Edits to a nanobody modelled against a PqqD family protein

The starting design was a 115-residue nanobody that sat with its CDR2 along a strand of the target, a PqqD family protein from a Verrucomicrobiota bacterium, and with CDR1 and CDR2 side chains against a helical surface. All structures were computed models of the complex, and all binding outcomes were predicted from them rather than measured.

Target sequence: MTMDSIVVAGNDQVTTDLDGETIGLQMANGIYFNLNPVGTSVWKLIQEPRKVRRIYEELINEYTVQPEVCERDLLALLQQLAEAQLVIVES

Starting nanobody sequence: EVQLVESGGGLVQAGESLRLSCAASGSIDPDPWMGWYRQPPGKQREGVAAISNFGLKLYAESVKGRFAISKANAKNTVYLQMNSLRPEDTAVYYCKVEQGSDGYWGQGTQVTVSS

Backbone model:
């Protein structure tokens, strides 16, 4: 997973927005998941294929955070989402 | 080189609540998966809930809506709030920390829910 990777949400989730957070069900494995407000922002951006660098640019503009912290944490979050089979890495 | 200490188990009646705690110490990576597994009597260990440092929470279907996982990042401590307990929740509950290719387990805490 790098800043030049392209990521997209998987096709087998049913989700809803509740109080700025995401609640979902991954249908293939029956696992429920919850995303906090920052994770929800990322999730909304990846409903279509999106380069990680583009996601980073949106987060830097939206939140007060140091650039290298944002980059590290975004990559870690996307990696964890991929490990949970919620995200597909296309490149 | 990660040590895990679980607490909060015990004997309760159906419908009651318990809160499990797991304190992790040692060489903790910045972004571990922390979670809870359980082993019911005579059955294989199964996943219950997991949490990341970035607010991603996962729940097994059998506990969704009844159990809530949370984490105190500054203390490397994960909690499992177990509400509306049922006899089928009876199990040894294990804390797990996953970092890199390594998985670390606690010794387990017994939860018994009587009818």
């Amino acid at each position: 997973m790098t800043m030049d990777s392209i990521v997209v949400a998987g096709n087998d989730q049913v989700t809803t927005d509740l109080d700025g957070e995401t609640i979902g069900l991954q249908m293939a494995n029956g696992i429920y998941f919850n995303l906090n407000p920052v994770g929800t922002s990322v999730w909304k951006l990846i409903q279509e294929p999106r380069k990680v660098r583009r996601i980073y640019e949106e987060l830097i503009n939206e939140y007060t955070v140091q650039p290298e912290v944002c980059e590290r944490d975004l990559l870690a979050l996307l990696q964890q989402l991929a490990e949970a089979q919620l995200v597909i890495v296309e490149s | 080189e990660v040590q895990l200490v679980e607490s909060g188990g015990g004997l309760v009646q159906a419908g009651e609540s318990l809160r499990l705690s797991c304190a992790a110490s040692g060489s903790i990576d910045p972004d571990p998966w922390m979670g809870w597994y359980r082993q019911p009597p005579g059955k294989q260990r199964e996943g219950v809930a997991a949490i990341s440092n970035f607010g991603l929470k996962l729940y097994a279907e059998s506990v969704k809506g009844r159990f809530a996982i949370s984490k105190a990042n500054a203390k490397n401590t994960v909690y499992l709030q177990m509400n509306s307990l049922r006899p089928e929740d009876t199990a040894v509950y294990y804390c797990k920390v996953e970092q890199g290719s390594d998985g670390y387990w606690g010794q387990g805490t017994q939860v018994t829910v009587s009818s």

Numbering ran sequentially along each chain, without an antibody scheme. Binder Lys57 and Tyr59 made backbone-to-backbone hydrogen bonds with target Asn34 and Tyr32, respectively, and the binder's framework residues Glu61 and Lys64 also rested against Tyr32. Binder Leu56 and Leu58 lay on nonpolar residues from both strand and helix. On the helical side, binder Asp31, Trp33, Ser52 and Phe54 all met target Gln80, and Trp33 also hydrogen-bonded to target Glu83.

Trial 1 changed binder Asp31 to Met in CDR1, where the aspartate's backbone had hydrogen-bonded to target Gln80. The edit was predicted to diminish binding relative to the starting design. The variant could not be placed reliably, so its contacts offered no explanation, although a short polar side chain may suit this loop better than a long nonpolar one.

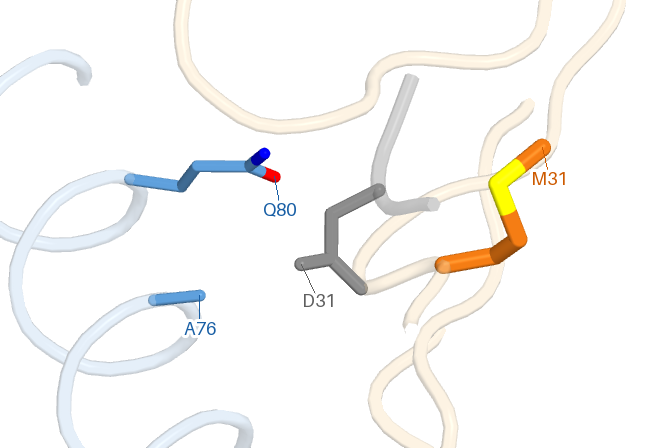
Binder Asp31 to Met near target Ala76 and Gln80, with the old side chain in gray, the new one in orange and target residues in blue. Only one of the repeated predictions is pictured each time, with dashes for its possible hydrogen bonds; the description keeps to bonds found in a majority of the models.

Trial 2 changed binder Ser52 to Thr, at a CDR2 position that also hydrogen-bonded to target Gln80. A large boost in binding was predicted, and the variant became the running best. Thr52 kept the hydrogen bond and also pressed against Gln80, as binder Leu56 now did. Threonine retains the hydroxyl and adds a methyl group, which probably filled spare room without sacrificing the polar contact.

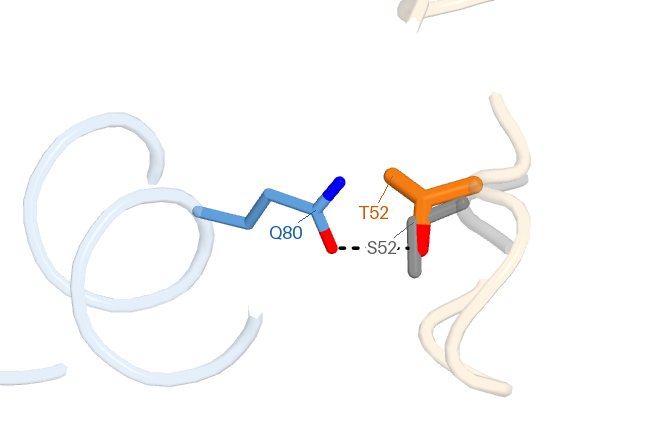
Binder Ser52 to Thr beside target Gln80.

In trial 3 the edit was binder Gly103 to Asp, in CDR3, where the glycine had no persistent contact with the target. It was predicted to boost binding and was carried forward. Asp103 made no lasting contact either, so the interface did not explain the gain. An effect on the loop's shape or the binder's charge was possible.

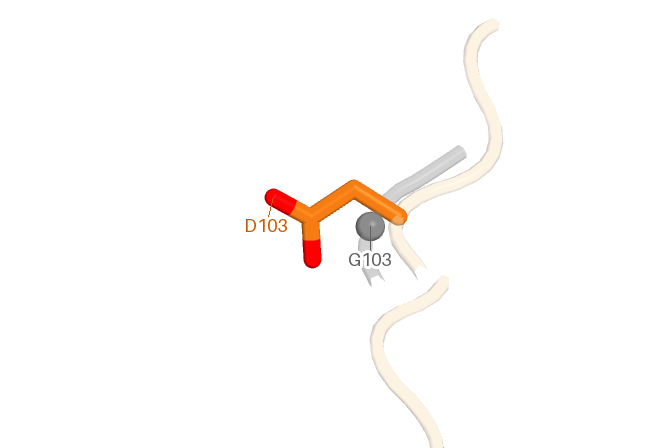
Binder Gly103 to Asp, with no target residue near enough to be drawn.

Trial 4 changed binder Leu58 to Tyr in CDR2. In the starting design this leucine had touched target Ile31, Phe33 and Ala84. Predicted binding diminished sharply against the running best, and the model found no dependable placement for the variant. A larger, rigid ring with a polar tip probably fitted this nonpolar patch poorly.

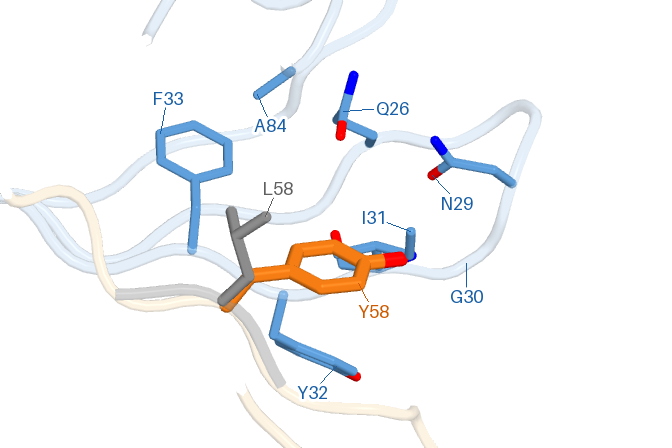
Binder Leu58 to Tyr, laid onto the earlier design's pose, near target residues including Ile31, Phe33 and Ala84.

Trial 5 changed the neighboring binder Lys57 to Tyr, where the backbone had paired with that of target Asn34. This was predicted to diminish binding greatly, and the arrangement of the complex became uncertain. Tyrosine can make the same backbone bond in principle, so the loss suggested that the side chain mattered too.

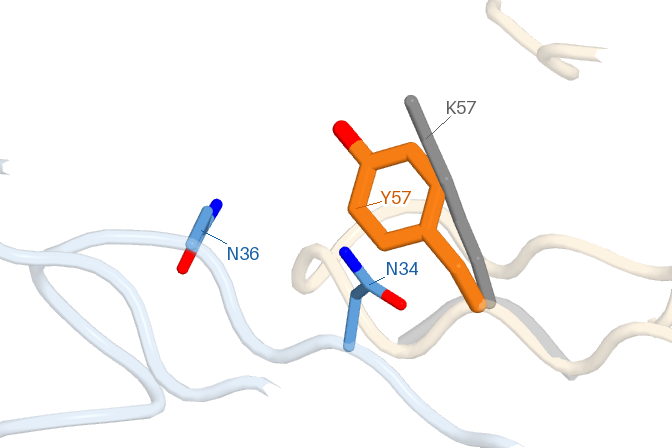
Binder Lys57 to Tyr near target Asn34 and Asn36.

Trial 6 changed binder Tyr59 to Phe, at the CDR2 position paired with the backbone of target Tyr32. Predicted binding was essentially unchanged, and the running best kept its tyrosine. Phe59 made the same backbone hydrogen bond, suggesting that the hydroxyl contributed little.

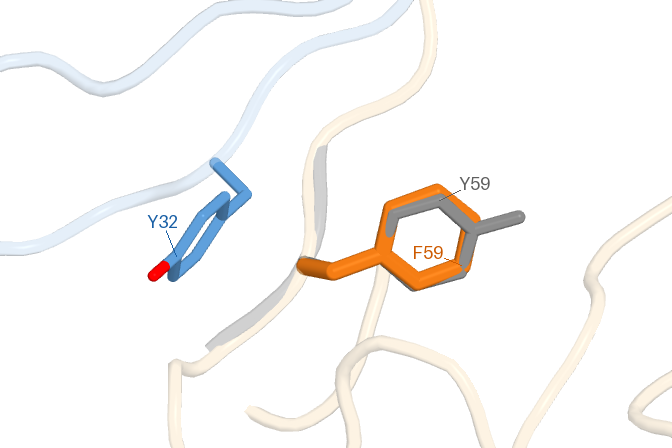
Binder Tyr59 to Phe beside target Tyr32.

Trial 7 changed binder Asp31 to Glu. In the running best, the aspartate only grazed target Ala76 and Gln80. The model predicted diminished binding, even though Glu31 settled against Ala76. Keeping the charge was therefore not enough. Since methionine had also fared worse, the shorter reach of aspartate may have suited the loop.

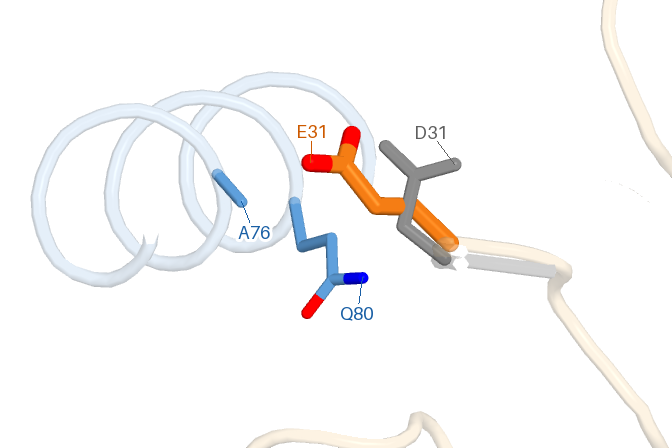
Binder Asp31 to Glu near target Ala76 and Gln80.

In trial 8 the edit was binder Lys57 to Val, at the backbone pairing with target Asn34. Binding was predicted to diminish greatly, and no trustworthy complex emerged. Valine and tyrosine both usually suit strands, so that preference was unlikely to explain either loss. The charge or flexibility of lysine may have mattered, but the contacts did not show how.

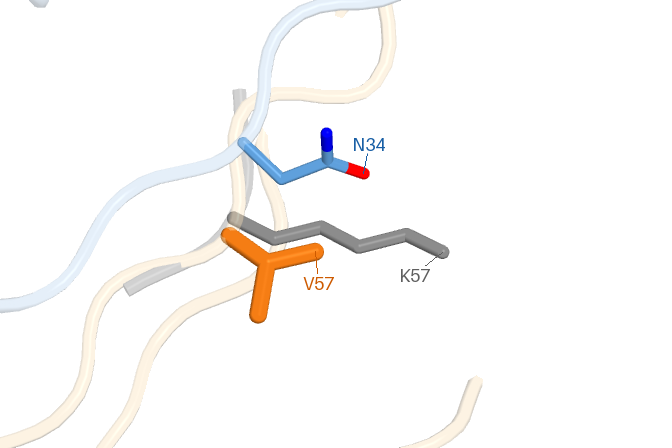
Binder Lys57 to Val beside target Asn34.

Trial 9 changed binder Pro32 to Ala in CDR1, where the proline had made no consistent contact with the target. The edit was predicted to boost binding and joined Thr52 and Asp103 in the running best. Ala32 only brushed target Gln80, too little to explain the gain. Removing the proline ring may have let the flanking binder residues Asp31 and Trp33 sit more comfortably.

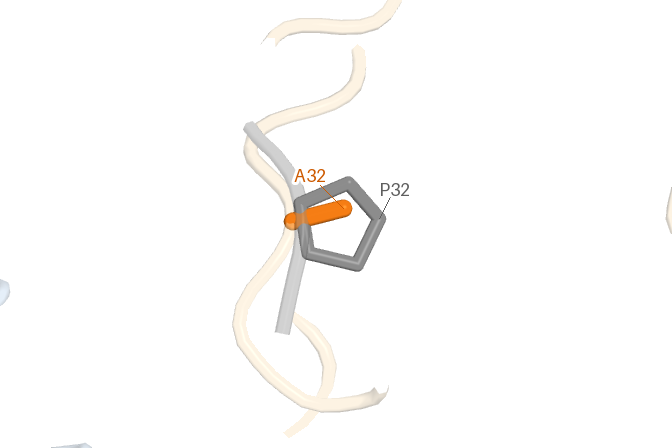
Binder Pro32 to Ala, with no target residue near enough to be drawn.

Trial 10 changed binder Phe54 to His in CDR2. The phenyl ring had lain against target Asp73, Ala76 and Leu77 on the helical surface. Predicted binding stayed about level, and the edit was not kept. His54 touched the same residues and also target Gln80, so a smaller, more polar ring seemed an adequate substitute.

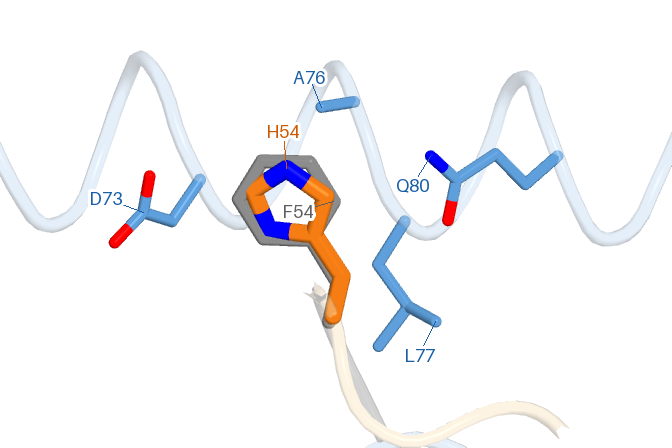
Binder Phe54 to His near target Asp73, Ala76, Leu77 and Gln80.

Trial 11 changed binder Phe54 to Tyr, against the same helical patch. No appreciable change in binding was predicted, and phenylalanine stayed. Tyr54 preserved the contacts with target Asp73, Ala76 and Leu77. The patch appeared to accept a flat ring with or without polar atoms.

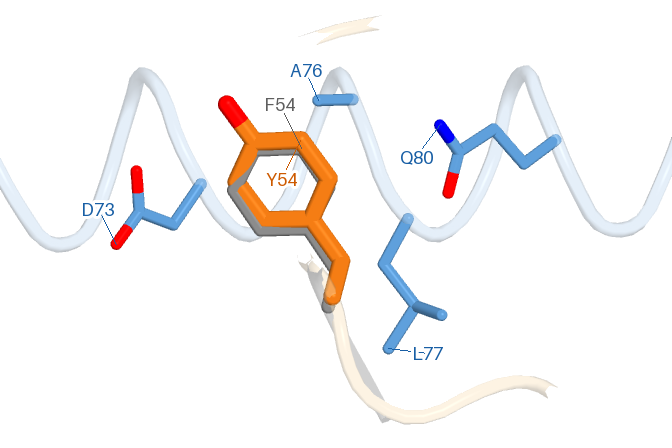
Binder Phe54 to Tyr near target Asp73, Ala76, Leu77 and Gln80.

In trial 12 the edit was binder Gly55 to Asp, in CDR2. In the running best, this glycine made a backbone-to-backbone hydrogen bond with Asn36 in a target loop. Predicted binding held about steady, and the edit was set aside. Asp55 leaned on Asn36 without that bond. Binder Trp33 gained contact with target Ala84, while binder Asp31 lost its backbone bond to target Gln80 and binder Leu56 lost contact with target Leu35. These shifts may have roughly cancelled.

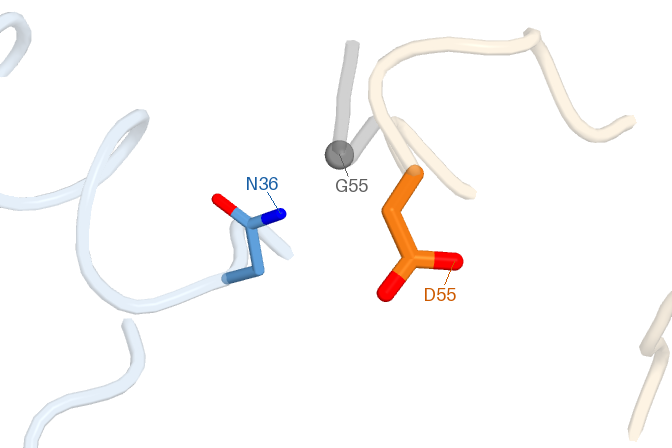
Binder Gly55 to Asp beside target Asn36.

Trial 13 changed binder Leu58 to Val, where the leucine of the running best touched target Ile31 and Phe33. The prediction was for greatly diminished binding. Val58 retained Ile31 but lost Phe33, and a new contact between binder Trp33 and target Ala84 did not compensate. Valine was probably too short to span the patch.

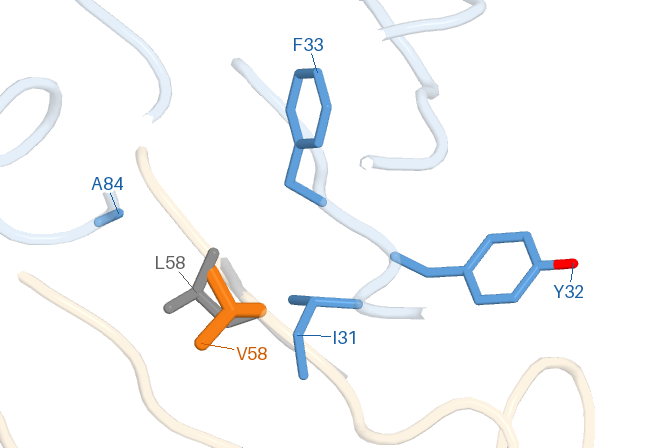
Binder Leu58 to Val near target Ile31, Tyr32, Phe33 and Ala84.

Trial 14 changed binder Leu58 to Ile, over the same two target residues. Binding was predicted to diminish, though less than with valine. Ile58 likewise touched target Ile31 but not Phe33. Because isoleucine matches leucine in size, shape seemed important, with the branch farther from the backbone perhaps letting leucine cover both.

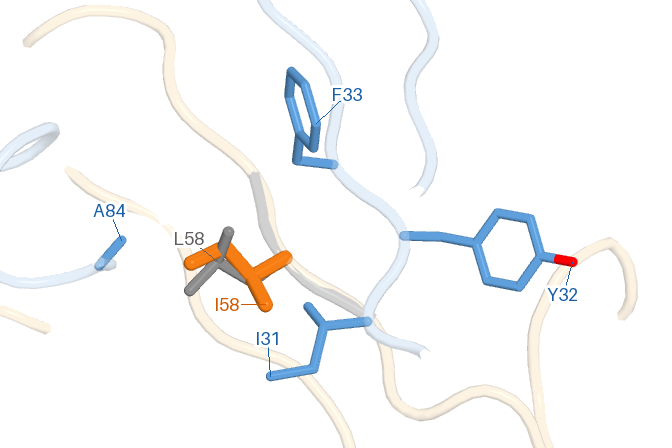
Binder Leu58 to Ile near target Ile31, Tyr32, Phe33 and Ala84.

Trial 15 changed binder Gly55 to Arg, at the backbone bond with target Asn36. Predicted binding diminished steeply. Arg55 rested against Asn36 without the bond, and binder Trp33 gained contact with target Ala84. Aspartate had done both with little net effect, so the lost bond alone was an insufficient explanation. The bulk or positive charge of arginine may have added a cost.

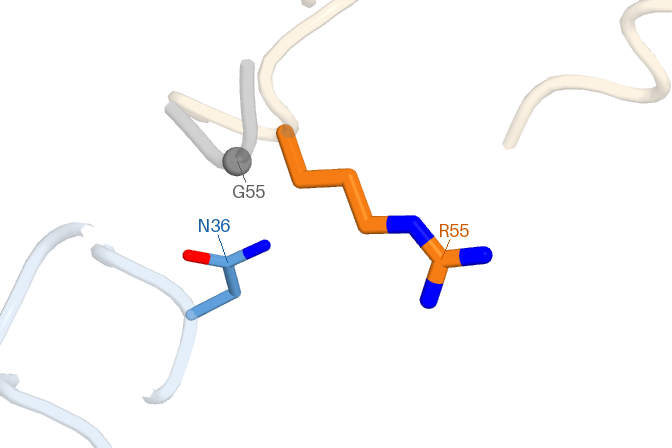
Binder Gly55 to Arg beside target Asn36.

In trial 16 the edit was binder Leu56 to Asn, at a CDR2 position nestled among target Leu35, Gln80 and Leu81. It was predicted to diminish binding greatly, and the variant's position on the target was left uncertain. An amide of similar size probably lost nonpolar packing and was costly to shield from water.

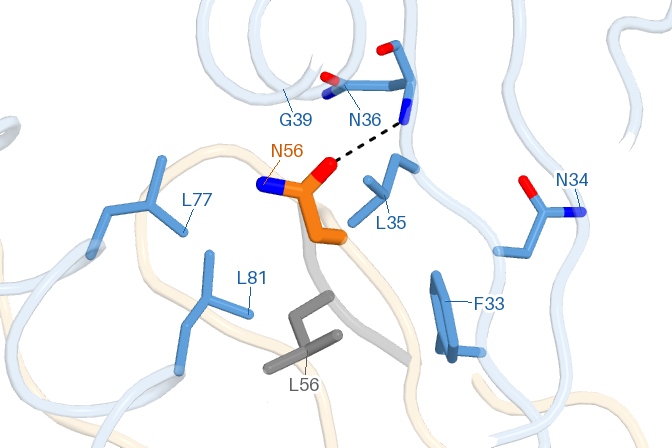
Binder Leu56 to Asn among target residues including Phe33, Leu35, Leu77 and Leu81.

Trial 17 changed binder Gly55 to Ser, again where the backbone bonded to target Asn36. Greatly diminished binding was predicted. Yet Ser55 kept that bond, added another hydrogen bond to Asn36 and lay against it, so the contacts did not explain the loss. Glycine may have allowed a backbone shape that other residues adopt with strain, a cost that aspartate alone among those tried somehow offset.

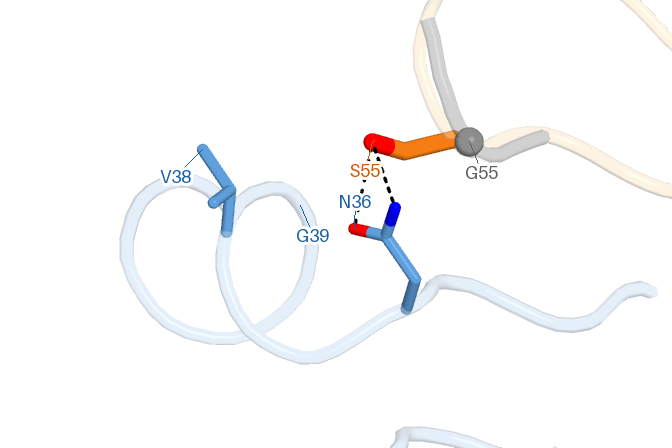
Binder Gly55 to Ser near target Asn36, Val38 and Gly39.

The best design overall was that of trial 9, carrying the binder edits Ser52 to Thr, Gly103 to Asp and Pro32 to Ala. Together they were predicted to boost binding greatly over the starting design, and the interface was modelled with confidence.

Final nanobody sequence: EVQLVESGGGLVQAGESLRLSCAASGSIDPDAWMGWYRQPPGKQREGVAAITNFGLKLYAESVKGRFAISKANAKNTVYLQMNSLRPEDTAVYYCKVEQGSDDYWGQGTQVTVSS

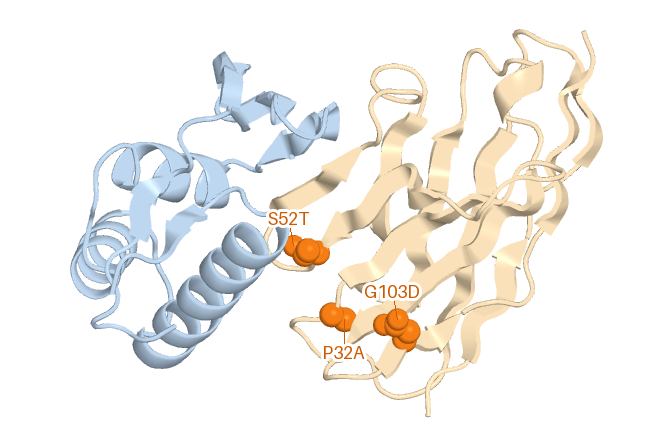
The final complex, with the target in pale blue, the binder in pale orange and the side chains that differ from the start as orange spheres.

The predictions favored a binder whose CDR2 backbone, at positions 55, 57 and 59, paired with target Asn36, Asn34 and Tyr32. Between those bonds they favored leucines, with binder Leu56 against target Leu35 and Leu81 and binder Leu58 across target Ile31 and Phe33. On the helical side, they favored binder Thr52 both bonding to and packing against target Gln80, alongside binder Trp33, which was never varied. Phenylalanine, histidine and tyrosine served about equally at binder position 54, as did tyrosine and phenylalanine at 59. Binder Ala32 and Asp103 were preferred despite little or no direct contact.

In the binder, the predictions argued against polar asparagine at 56, a bulky ring or a branch next to the backbone at 58, tyrosine or valine in place of Lys57, and longer side chains in place of Asp31. Glycine remained the preferred choice at 55, where aspartate was tolerated but serine and arginine were not.